Predicted effects of mutations in a minibinder against a DUF3859 domain-containing protein

The binder covers a surface with two unlike parts. One is an exposed loop carrying both acidic and basic side chains; the other is a strand, mostly nonpolar, with an acidic residue beside it. A short loop segment containing a proline lies close to both. The target is a DUF3859 domain-containing protein from Roseobacteraceae, and the binder is a 63-residue minibinder with a helix followed by three strands. The structures and binding effects given here, though plausible, were computed and not measured.

Target sequence: MRLCCFILMSALVATHAQAQQSPVEMLDFGVICDVETNGQIDAPETASGVLNLIDQNREIDVTTTEVPAHLGLSFGLRTRMQPDTSMRGLRMVVTHPPMGPNNITRQSWAAPMAAGQTGVNLYTFDNKHELVKGIWRFQLMFSDAVLLEKVFEVLPKGTVPAVQHTCLGQSLTS

Starting design: MIEDFSPEDQKIIEELLKKAEEEVKGKGLELAAIGRIKETNKYNFWFAKANTLKIDLISYIAQ

The two are predicted to dock like this:
């Protein structure tokens, strides 16, 4: 792939487009049994209006797209920005079945990543009304363009053996 | 985005970005990211299309 352009008295080689090549890669996805938070910021496009800040080096506890509806459980994506790459305006957008008294189906928050930085973007079931079962879609977006997408299914409490085994040994509800 | 680079690179990026934008003109693409890879002396421009997963990469190699 090459670009031919004579701007700097140099031979410029153009590369052809690859439809799936992205400045951000998905590292993994799944469930985190519990997560420590360190501060909050305003996130007016979320149900709670806030985004809890977490360690961006936190790893996934269970790699799965099946998520049991347990209070305190978190799930989502780990991503990485290409090295030496600057990008602004990244948002995580989550769509889900109707939630709460206002029947919202979409939430989003700013998801900035510096060059070479790992990003972790999670949804945490903080309140009983958030335990909506069905299809949850996570999209890392730039403007209206979808950079990455992952689909999860939220299932009844106690119905995902891998999560039951890994997380119940630590008593998520105690 | 461009301000994250050195003043020297910013001047080069500004010139190359004009060329890249002309190349993608009329295709419904928007500049999403800029990369500067010193090891291969490359400047990368990613362009994204709304409501799709399509991302086009245009690269320039300087000598």
């Amino acid at each position: 792939m090459r670009l031919c352009c004579f701007i700097l008295m140099s031979a410029l080689v153009a590369t052809h487009a690859q439809a799936q090549q992205s400045p951000v890669e998905m590292l993994d996805f799944g469930v985190i049994c519990d997560v420590e938070t360190n501060g909050q910021i305003d996130a007016p496009e979320t149900a709670s209006g806030v985004l809890n800040l977490i360690d961006q080096n936190r790893e996934i506890d269970v790699t799965t797209t099946e998520v049991p509806a347990h209070l305190g459980l978190s799930f989502g994506l780990r991503t990485r920005m290409q090295p030496d790459t600057s990008m602004r305006g990244l948002r995580m957008v989550v769509t889900h079945p109707p939630m709460g008294p206002n029947n919202i189906t979409r939430q989003s928050w700013a998801a900035p990543m510096a060059a070479g930085q790992t990003g972790v973007n999670l949804y945490t079931f903080d309140n009983k009304h958030e335990l909506v079962k069905g299809i949850w879609r996570f999209q890392l977006m730039f403007s209206d363009a979808v950079l990455l997408e992952k689909v999860f299914e939220v299932l009844p409490k106690g119905t995902v053996p891998a999560v039951q085994h890994t997380c119940l040994g630590q008593s998520l509800t105690s | 985005m461009i301000e994250d680079f050195s003043p020297e690179d910013q001047k080069i990026i500004e010139e190359l970005l004009k060329k890249a934008e002309e190349e993608v003109k009329g295709k419904g693409l928007e500049l999403a990211a800029i990369g500067r890879i010193k090891e291969t002396n490359k400047y990368n421009f990613w362009f994204a299309k709304a409501n799709t997963l399509k991302i086009d990469l245009i690269s320039y190699i300087a000598q």

On the target, the loop runs from Gln82 to Arg88, the strand region from Phe142 to Leu147, and the proline is Pro23. In the starting design, the binder's N-terminal loop and first strand met the target's loop. Binder Glu3 and Asp4 formed salt bridges with target Arg88, and binder Ile34 and Arg36 made backbone-to-backbone hydrogen bonds with target Ser86 and Asp84. Binder Ala33 and Trp46 lay against target Pro23, while binder Glu30, Ala32, Leu53 and Ile55 reached the strand region. Each design below was compared with the incumbent, the best design up to that point.

1. The first design carried one mutation in the binder's first strand, alanine 32 to isoleucine. It was expected to be a weaker binder, so the starting design remained the incumbent. Ala32 had rested on target Phe142 alone, whereas Ile32 also touched target Pro23 and Met87. The added nonpolar contact should have suited this greasy patch, so the contacts do not explain the decline.

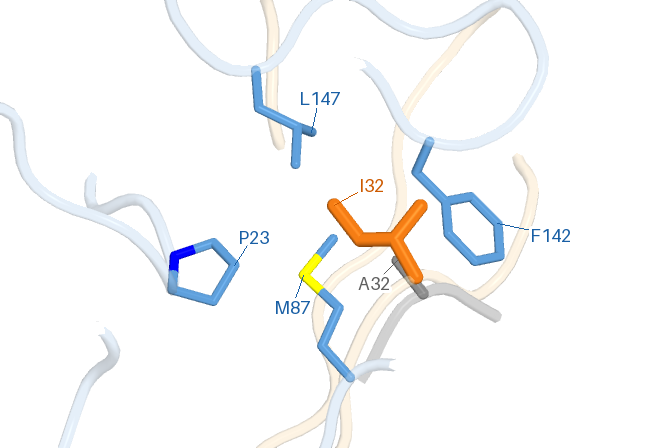
Alanine 32 to isoleucine near target Pro23, Met87, Phe142 and Leu147, with the old side chain in gray, the new one in orange and the target's residues in blue. In every panel, a dashed line is a polar contact in that particular model; only those that persist from model to model count as bonds in the text.

2. Two mutations came together next: alanine 32 to isoleucine, again, and alanine 50 to proline in the loop after the second strand. This design, too, was expected to be a weaker binder, and the incumbent stayed in place. Ile32 made the same wider set of contacts as before. Ala50 had lain against target Asp144, but Pro50 met target Asp144 and Ala145 only lightly, and binder Glu30 lost its contact with target Phe142. Because isoleucine 32 alone had also been predicted to weaken binding, the share owed to proline 50 cannot be told.

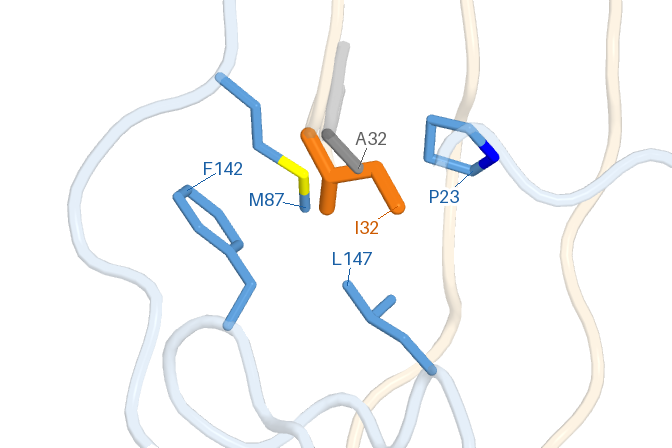
Alanine 32 to isoleucine, shown with target Pro23, Met87, Phe142 and Leu147.

3. Leucine 16 to tyrosine, in the helix, was paired with leucine 57 to valine, in the third strand. The pair was expected to bind about as well as the incumbent, which was kept. Both positions lay at the margin of the interface. Leu16 had only brushed target Leu12, and Tyr16 held no lasting contact. Leu57 had grazed target Ala17; Val57 grazed Ala17, Ala19 and Gln21. Such slight contacts probably left little to gain or lose.

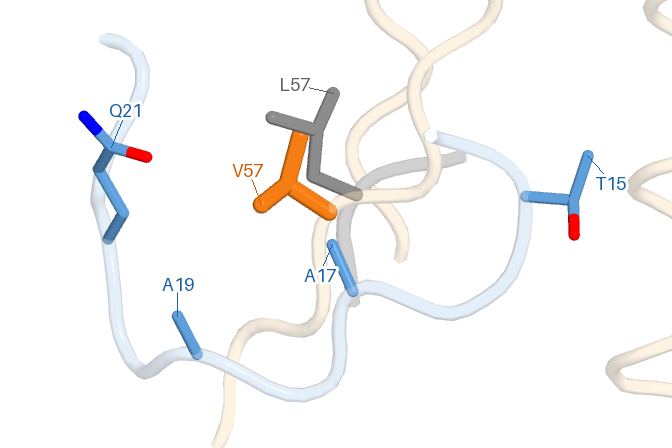
Leucine 57 to valine, shown with target Thr15, Ala17, Ala19 and Gln21.

4. In the middle of the first strand, isoleucine 34 to lysine was the only mutation. A much weaker binder was expected, and the incumbent was retained. Ile34 had been joined to target Ser86 by a hydrogen bond between backbones. With Lys34, the model no longer placed the binder reliably on the target, so no new contacts can be described. A likely reason is that a charged side chain was poorly tolerated where a nonpolar one had been.

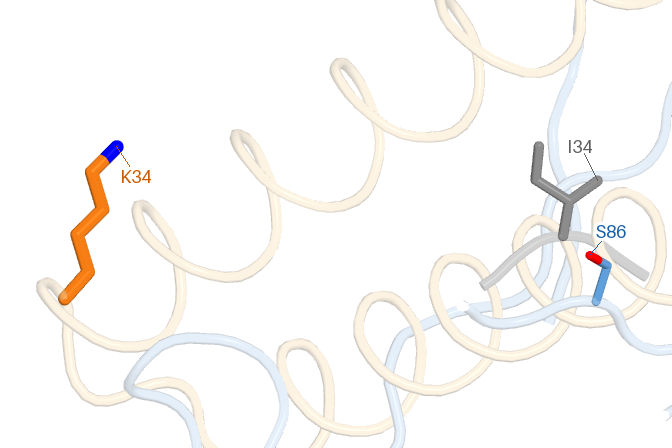
Isoleucine 34 to lysine, laid onto the earlier design's pose, with target Ser86.

5. At the binder's C-terminal end, the mutation was glutamine 63 to asparagine. The design was expected to be neither a stronger nor a weaker binder, and the incumbent did not change. Gln63 had touched target Ala11 only in passing, while Asn63 gained a backbone-to-backbone hydrogen bond with that residue. One more bond at the edge of the interface evidently counted for little in the prediction.

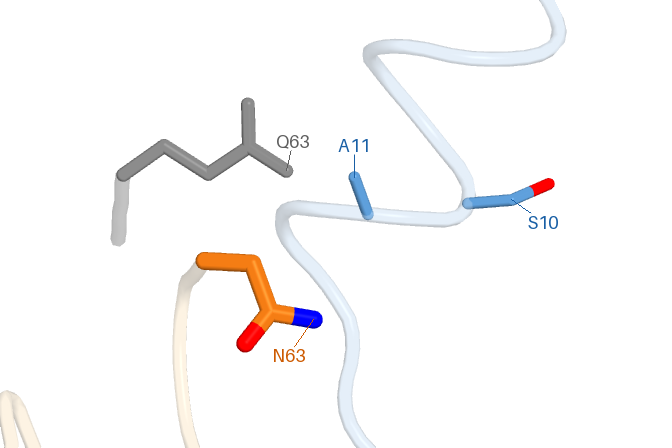
Glutamine 63 to asparagine, shown with target Ser10 and Ala11.

6. This design combined isoleucine 37 to valine, at the end of the first strand, with alanine 48 to isoleucine, in the second. It was expected to be a weaker binder and was not carried forward. Ile37 had made slight contact with target Pro83 and Asp84, which Val37 did not keep. Ala48 had barely reached target Ala145; Ile48 lay firmly against both Ala145 and Phe142. Elsewhere, binder Thr52 lost its backbone-to-backbone hydrogen bond with target Val146. That loss may have outweighed the new nonpolar contact, though the two mutations were not separated.

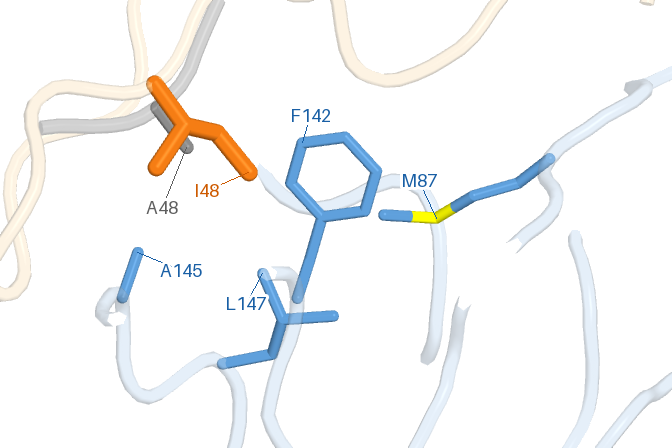
Alanine 48 to isoleucine, shown with target Met87, Phe142, Ala145 and Leu147.

7. Isoleucine 34 to methionine was joined by glutamine 63 to tyrosine. Predicted binding was about level with that of the incumbent, which stayed as it was. Met34 kept the backbone-to-backbone hydrogen bond with target Ser86. Tyr63 exchanged a light touch on target Ala11 for equally light ones on Met9 and Ser10, and binder Ser59 gained a backbone-to-backbone hydrogen bond with target Thr15. Methionine, unlike lysine, is nonpolar, which may be why position 34 accepted it.

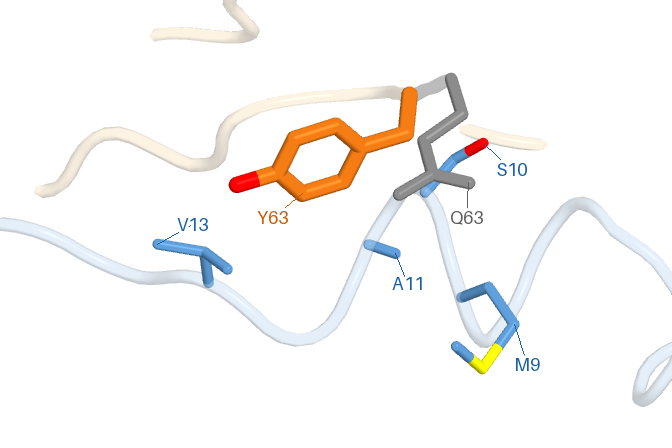
Glutamine 63 to tyrosine, shown with target Met9, Ser10, Ala11 and Val13.

8. Next to position 34 in the first strand, alanine 33 to phenylalanine was made alone. The result was expected to be a much weaker binder, leaving the incumbent in place. Ala33 had sat against target Pro23 and Met87. With Phe33, the model found no dependable placement for the binder. Phenylalanine is nonpolar like alanine but far larger, so a lack of room is the probable cause.

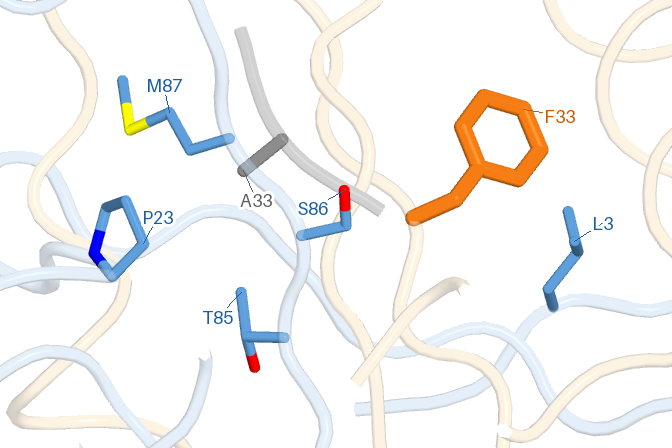
Alanine 33 to phenylalanine, laid onto the earlier design's pose, with target Leu3, Pro23, Thr85, Ser86 and Met87.

9. Two nonpolar residues were replaced at once: isoleucine 34 to aspartate in the first strand, and isoleucine 55 to glutamine in the third. Predicted binding fell far below the incumbent's, and the design was dropped. Ile34 had shared its backbone hydrogen bond with target Ser86, and Ile55 had lain against target Ser22, Pro23 and Leu147. Neither set of contacts could be traced afterward, as the predicted complex was not dependable. Asp34 brought a charge to a position where lysine had also done badly, but the part played by Gln55 is unknown.

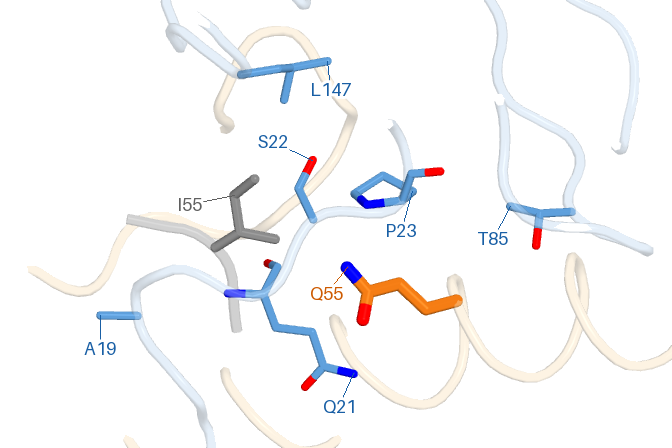
Isoleucine 55 to glutamine, laid onto the earlier design's pose, with target Ala19, Gln21, Ser22, Pro23, Thr85 and Leu147.

10. Phenylalanine 5 to threonine, in the N-terminal loop, accompanied alanine 33 to leucine. Together they were expected to give a much weaker binder, and the incumbent held. Phe5 had rested on target Ser86, and Ala33 on target Pro23 and Met87; the model no longer supported a definite pose for either replacement. Leu33, like Phe33 before it, was bulkier than alanine, which may have contributed. Thr5 also removed an aromatic ring, so the two effects remain tangled.

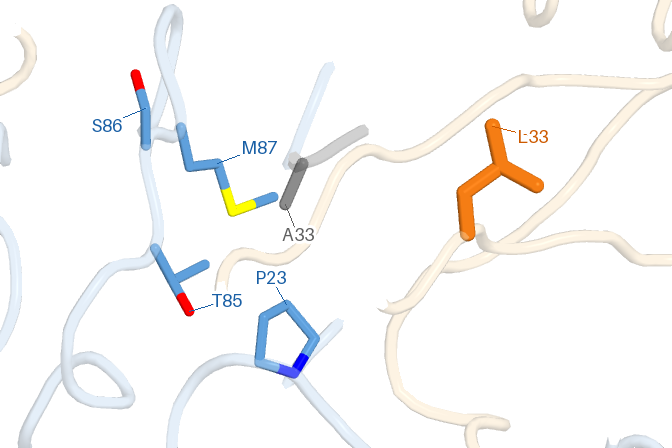
Alanine 33 to leucine, laid onto the earlier design's pose, with target Pro23, Thr85, Ser86 and Met87.

11. Phenylalanine 5 to tyrosine was combined with leucine 57 to valine. The design was expected to be a weaker binder, so the incumbent was kept. Tyr5 still rested on target Ser86, and its side chain added hydrogen bonds to the backbone of target Asp84 and Ser86. Val57 lost the faint contact with target Ala17, while binder Leu53 gained one with target Leu148. On paper the interface had grown, and the contacts do not show why predicted binding fell.

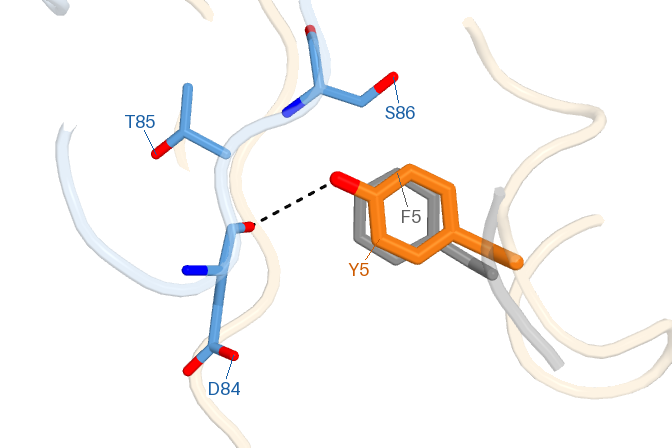
Phenylalanine 5 to tyrosine, shown with target Asp84, Thr85 and Ser86.

12. Glycine 35 to methionine, in the first strand, was paired with alanine 48 to tyrosine, in the second. This design was expected to be a stronger binder and became the incumbent. Gly35 had only skimmed target Asp84 and Thr85, whereas Met35 lay against Gln82 and Thr85. Ala48 had barely met target Ala145; Tyr48 covered Phe142, Ser143, Asp144 and Ala145, with hydrogen bonds to Asp144, including its backbone. The binder shifted on the target, and contacts from binder Glu30, Trp46 and Ala50 were lost. Tyrosine offers both an aromatic ring and a polar hydroxyl, which plausibly suited this mixed patch, but Met35 may deserve some of the credit.

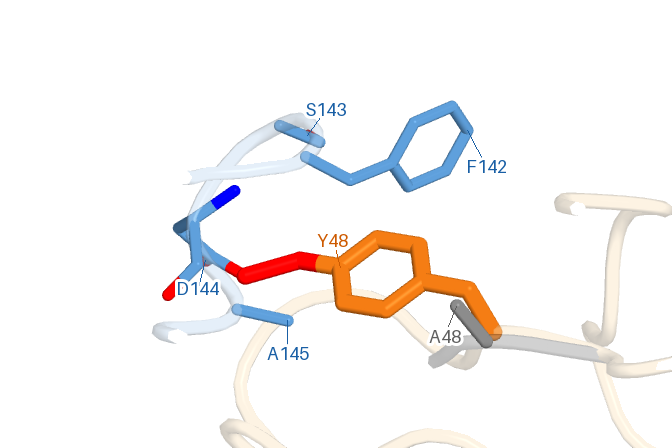
Alanine 48 to tyrosine, with the old binder laid onto the new pose, near target Phe142, Ser143, Asp144 and Ala145.

13. To that incumbent were added arginine 36 to lysine, in the first strand, and isoleucine 61 to proline, near the C-terminal end. The outcome was again a design expected to be a stronger binder, and it was carried forward. Lys36 kept the backbone-to-backbone hydrogen bond that Arg36 had made with target Asp84, and position 61 had no lasting target contact before or after. Nearby, binder Phe5 gained contact with target Thr85, and binder Met35 with target Ser22 and Pro23. The direct contacts at the mutated positions do not account for the gain, nor do they show which mutation mattered.

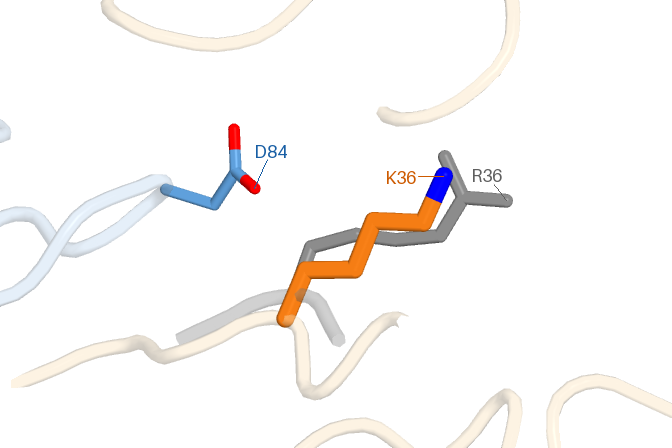
Arginine 36 to lysine, shown with target Asp84.

14. Isoleucine 34 to threonine was made together with lysine 38 to arginine, in the loop after the first strand. A much weaker binder was expected, and the incumbent went unchanged. Thr34 kept the backbone-to-backbone hydrogen bond with target Ser86, and Arg38 kept the salt bridge that Lys38 had formed with target Asp84. However, binder Met1 and Asp4 lost contacts with Ser86, including a hydrogen bond from Asp4. Threonine is more polar than isoleucine, a possible reason for the drop, although Arg38 was not tested apart from it.

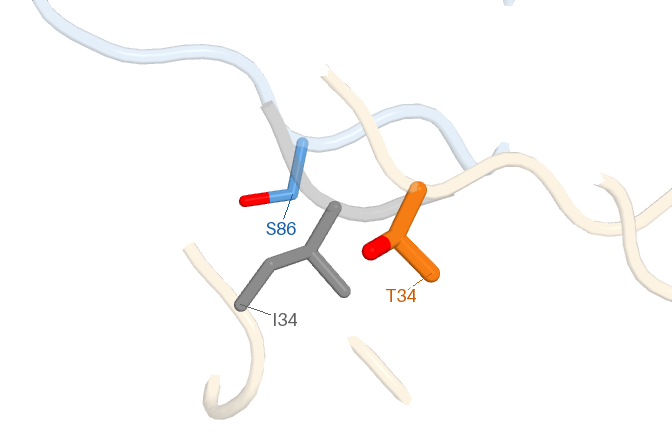
Isoleucine 34 to threonine, shown with target Ser86.

15. At the start of the third strand, leucine 53 to lysine was the sole mutation. It was expected to make a stronger binder, and the design became the incumbent. In the shifted pose, Leu53 had lain against target Asp144, and Lys53 did the same. A positive charge beside an acidic residue is the likeliest source of the gain, since leucine has none to offer. Binder Glu30 and Ile55 also gained contact with target Phe142 and Pro23, while some contacts from binder Phe5 and Met35 were lost.

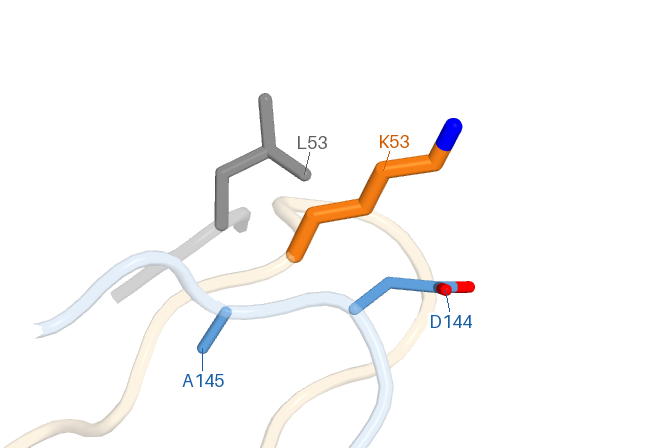
Leucine 53 to lysine, shown with target Asp144 and Ala145.

16. The same position changed again, this time lysine 53 to alanine. The design was expected to be a weaker binder than the incumbent, which kept Lys53. Lys53 had rested on target Asp144; the short Ala53 only grazed Asp144, Ala145 and Val146. Binder Phe5 and Met35 regained contacts with the target, but Ile55 lost its hold on Pro23. Losing both the length and the charge of lysine probably explains the decline.

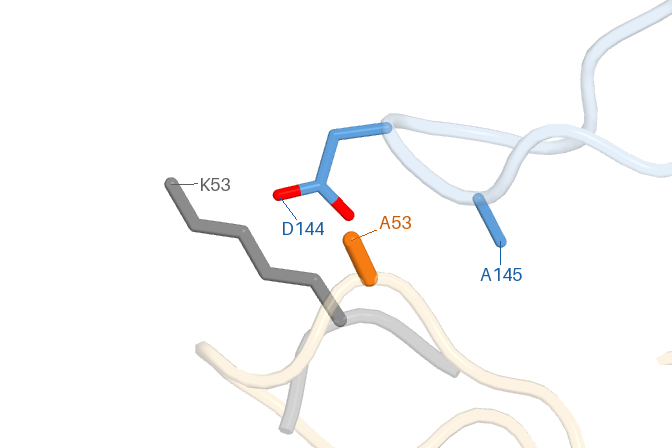
Lysine 53 to alanine, with the old binder laid onto the new pose, near target Asp144 and Ala145.

17. Methionine 1 to histidine, at the N-terminus, was combined with alanine 32 to proline, in the first strand. The design was expected to be a much weaker binder, and the incumbent stood. His1 kept its backbone hydrogen bond to target Ser86 but moved its side-chain contact from Ser86 and Met87 to Arg88. Pro32 still touched target Phe142 and gained a backbone-to-backbone hydrogen bond with Arg88. Meanwhile, binder Glu3 and Asp4 both lost their salt bridges with Arg88. The loss of those paired charges may explain much of the drop, whichever mutation caused it.

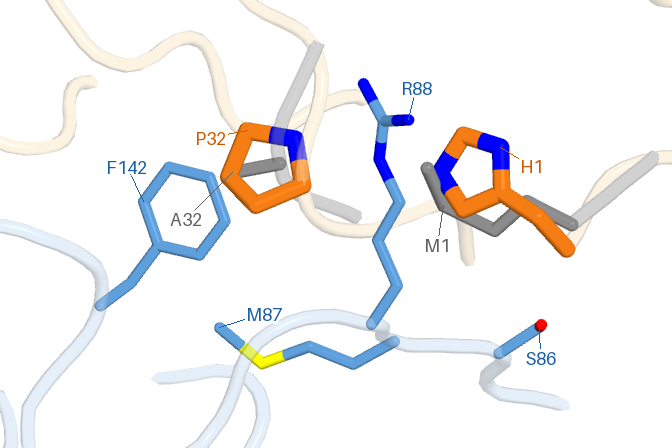
Methionine 1 to histidine and alanine 32 to proline, with the old binder laid onto the new pose, near target Ser86, Met87, Arg88 and Phe142.

The best design overall was design 15, which carried Met35, Lys36, Tyr48, Lys53 and Pro61. It was expected to be a much stronger binder than the starting design.

Best design: MIEDFSPEDQKIIEELLKKAEEEVKGKGLELAAIMKIKETNKYNFWFYKANTKKIDLISYPAQ

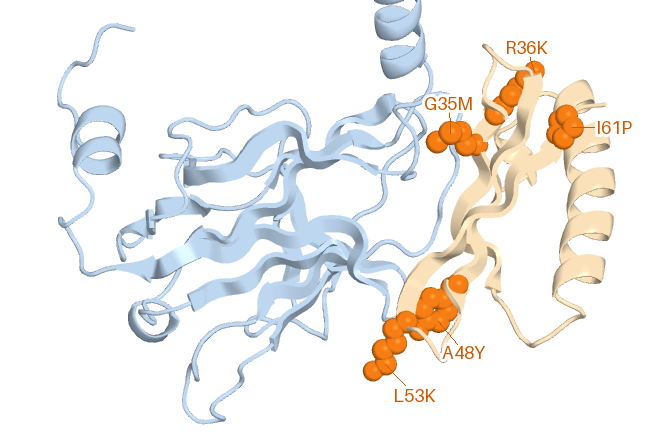
The whole final complex, with the target in pale blue, the binder in pale orange and the side chains that differ from the start as orange spheres.

What this target wants from a binder, as far as the predictions go, is a close-fitting first strand with well-placed charges and an aromatic residue around it. At position 33, facing target Pro23 and Met87, they favored small alanine: phenylalanine alone was heavily penalized, and leucine fared no better in a pair. Position 34 favored a nonpolar side chain. Isoleucine and methionine were about equal, the latter tested in a pair, while lysine alone, and aspartate and threonine in pairs, went with large losses. Alanine was also preferred at position 32, where isoleucine lowered predicted binding despite touching more of the target.

Around target Asp144, the predictions favored lysine at position 53 over both leucine and alanine. Tyrosine at position 48 came with a gain and isoleucine with a loss, but each had a partner mutation. Tyr48's hydrogen bonds to Asp144 were also absent from the final model, so its broad contact is the safer lesson. Methionine 35 shares the credit with Tyr48, and the benefit of Lys36 and Pro61 remains unassigned.

In the target's loop, acidic binder residues at positions 3 and 4 matched Arg88, and Lys38 matched Asp84. Keeping these charge pairs looks sensible, although the salt bridge at position 38 did not rescue the design with Thr34. Phenylalanine 5 was best left alone, since neither replacement, each tested in a pair, improved predicted binding. Changes at the margins, at positions 16 and 63, made little difference. The predictions advise against bulk at position 33, charge at position 34, and judging a mutation by its number of contacts alone.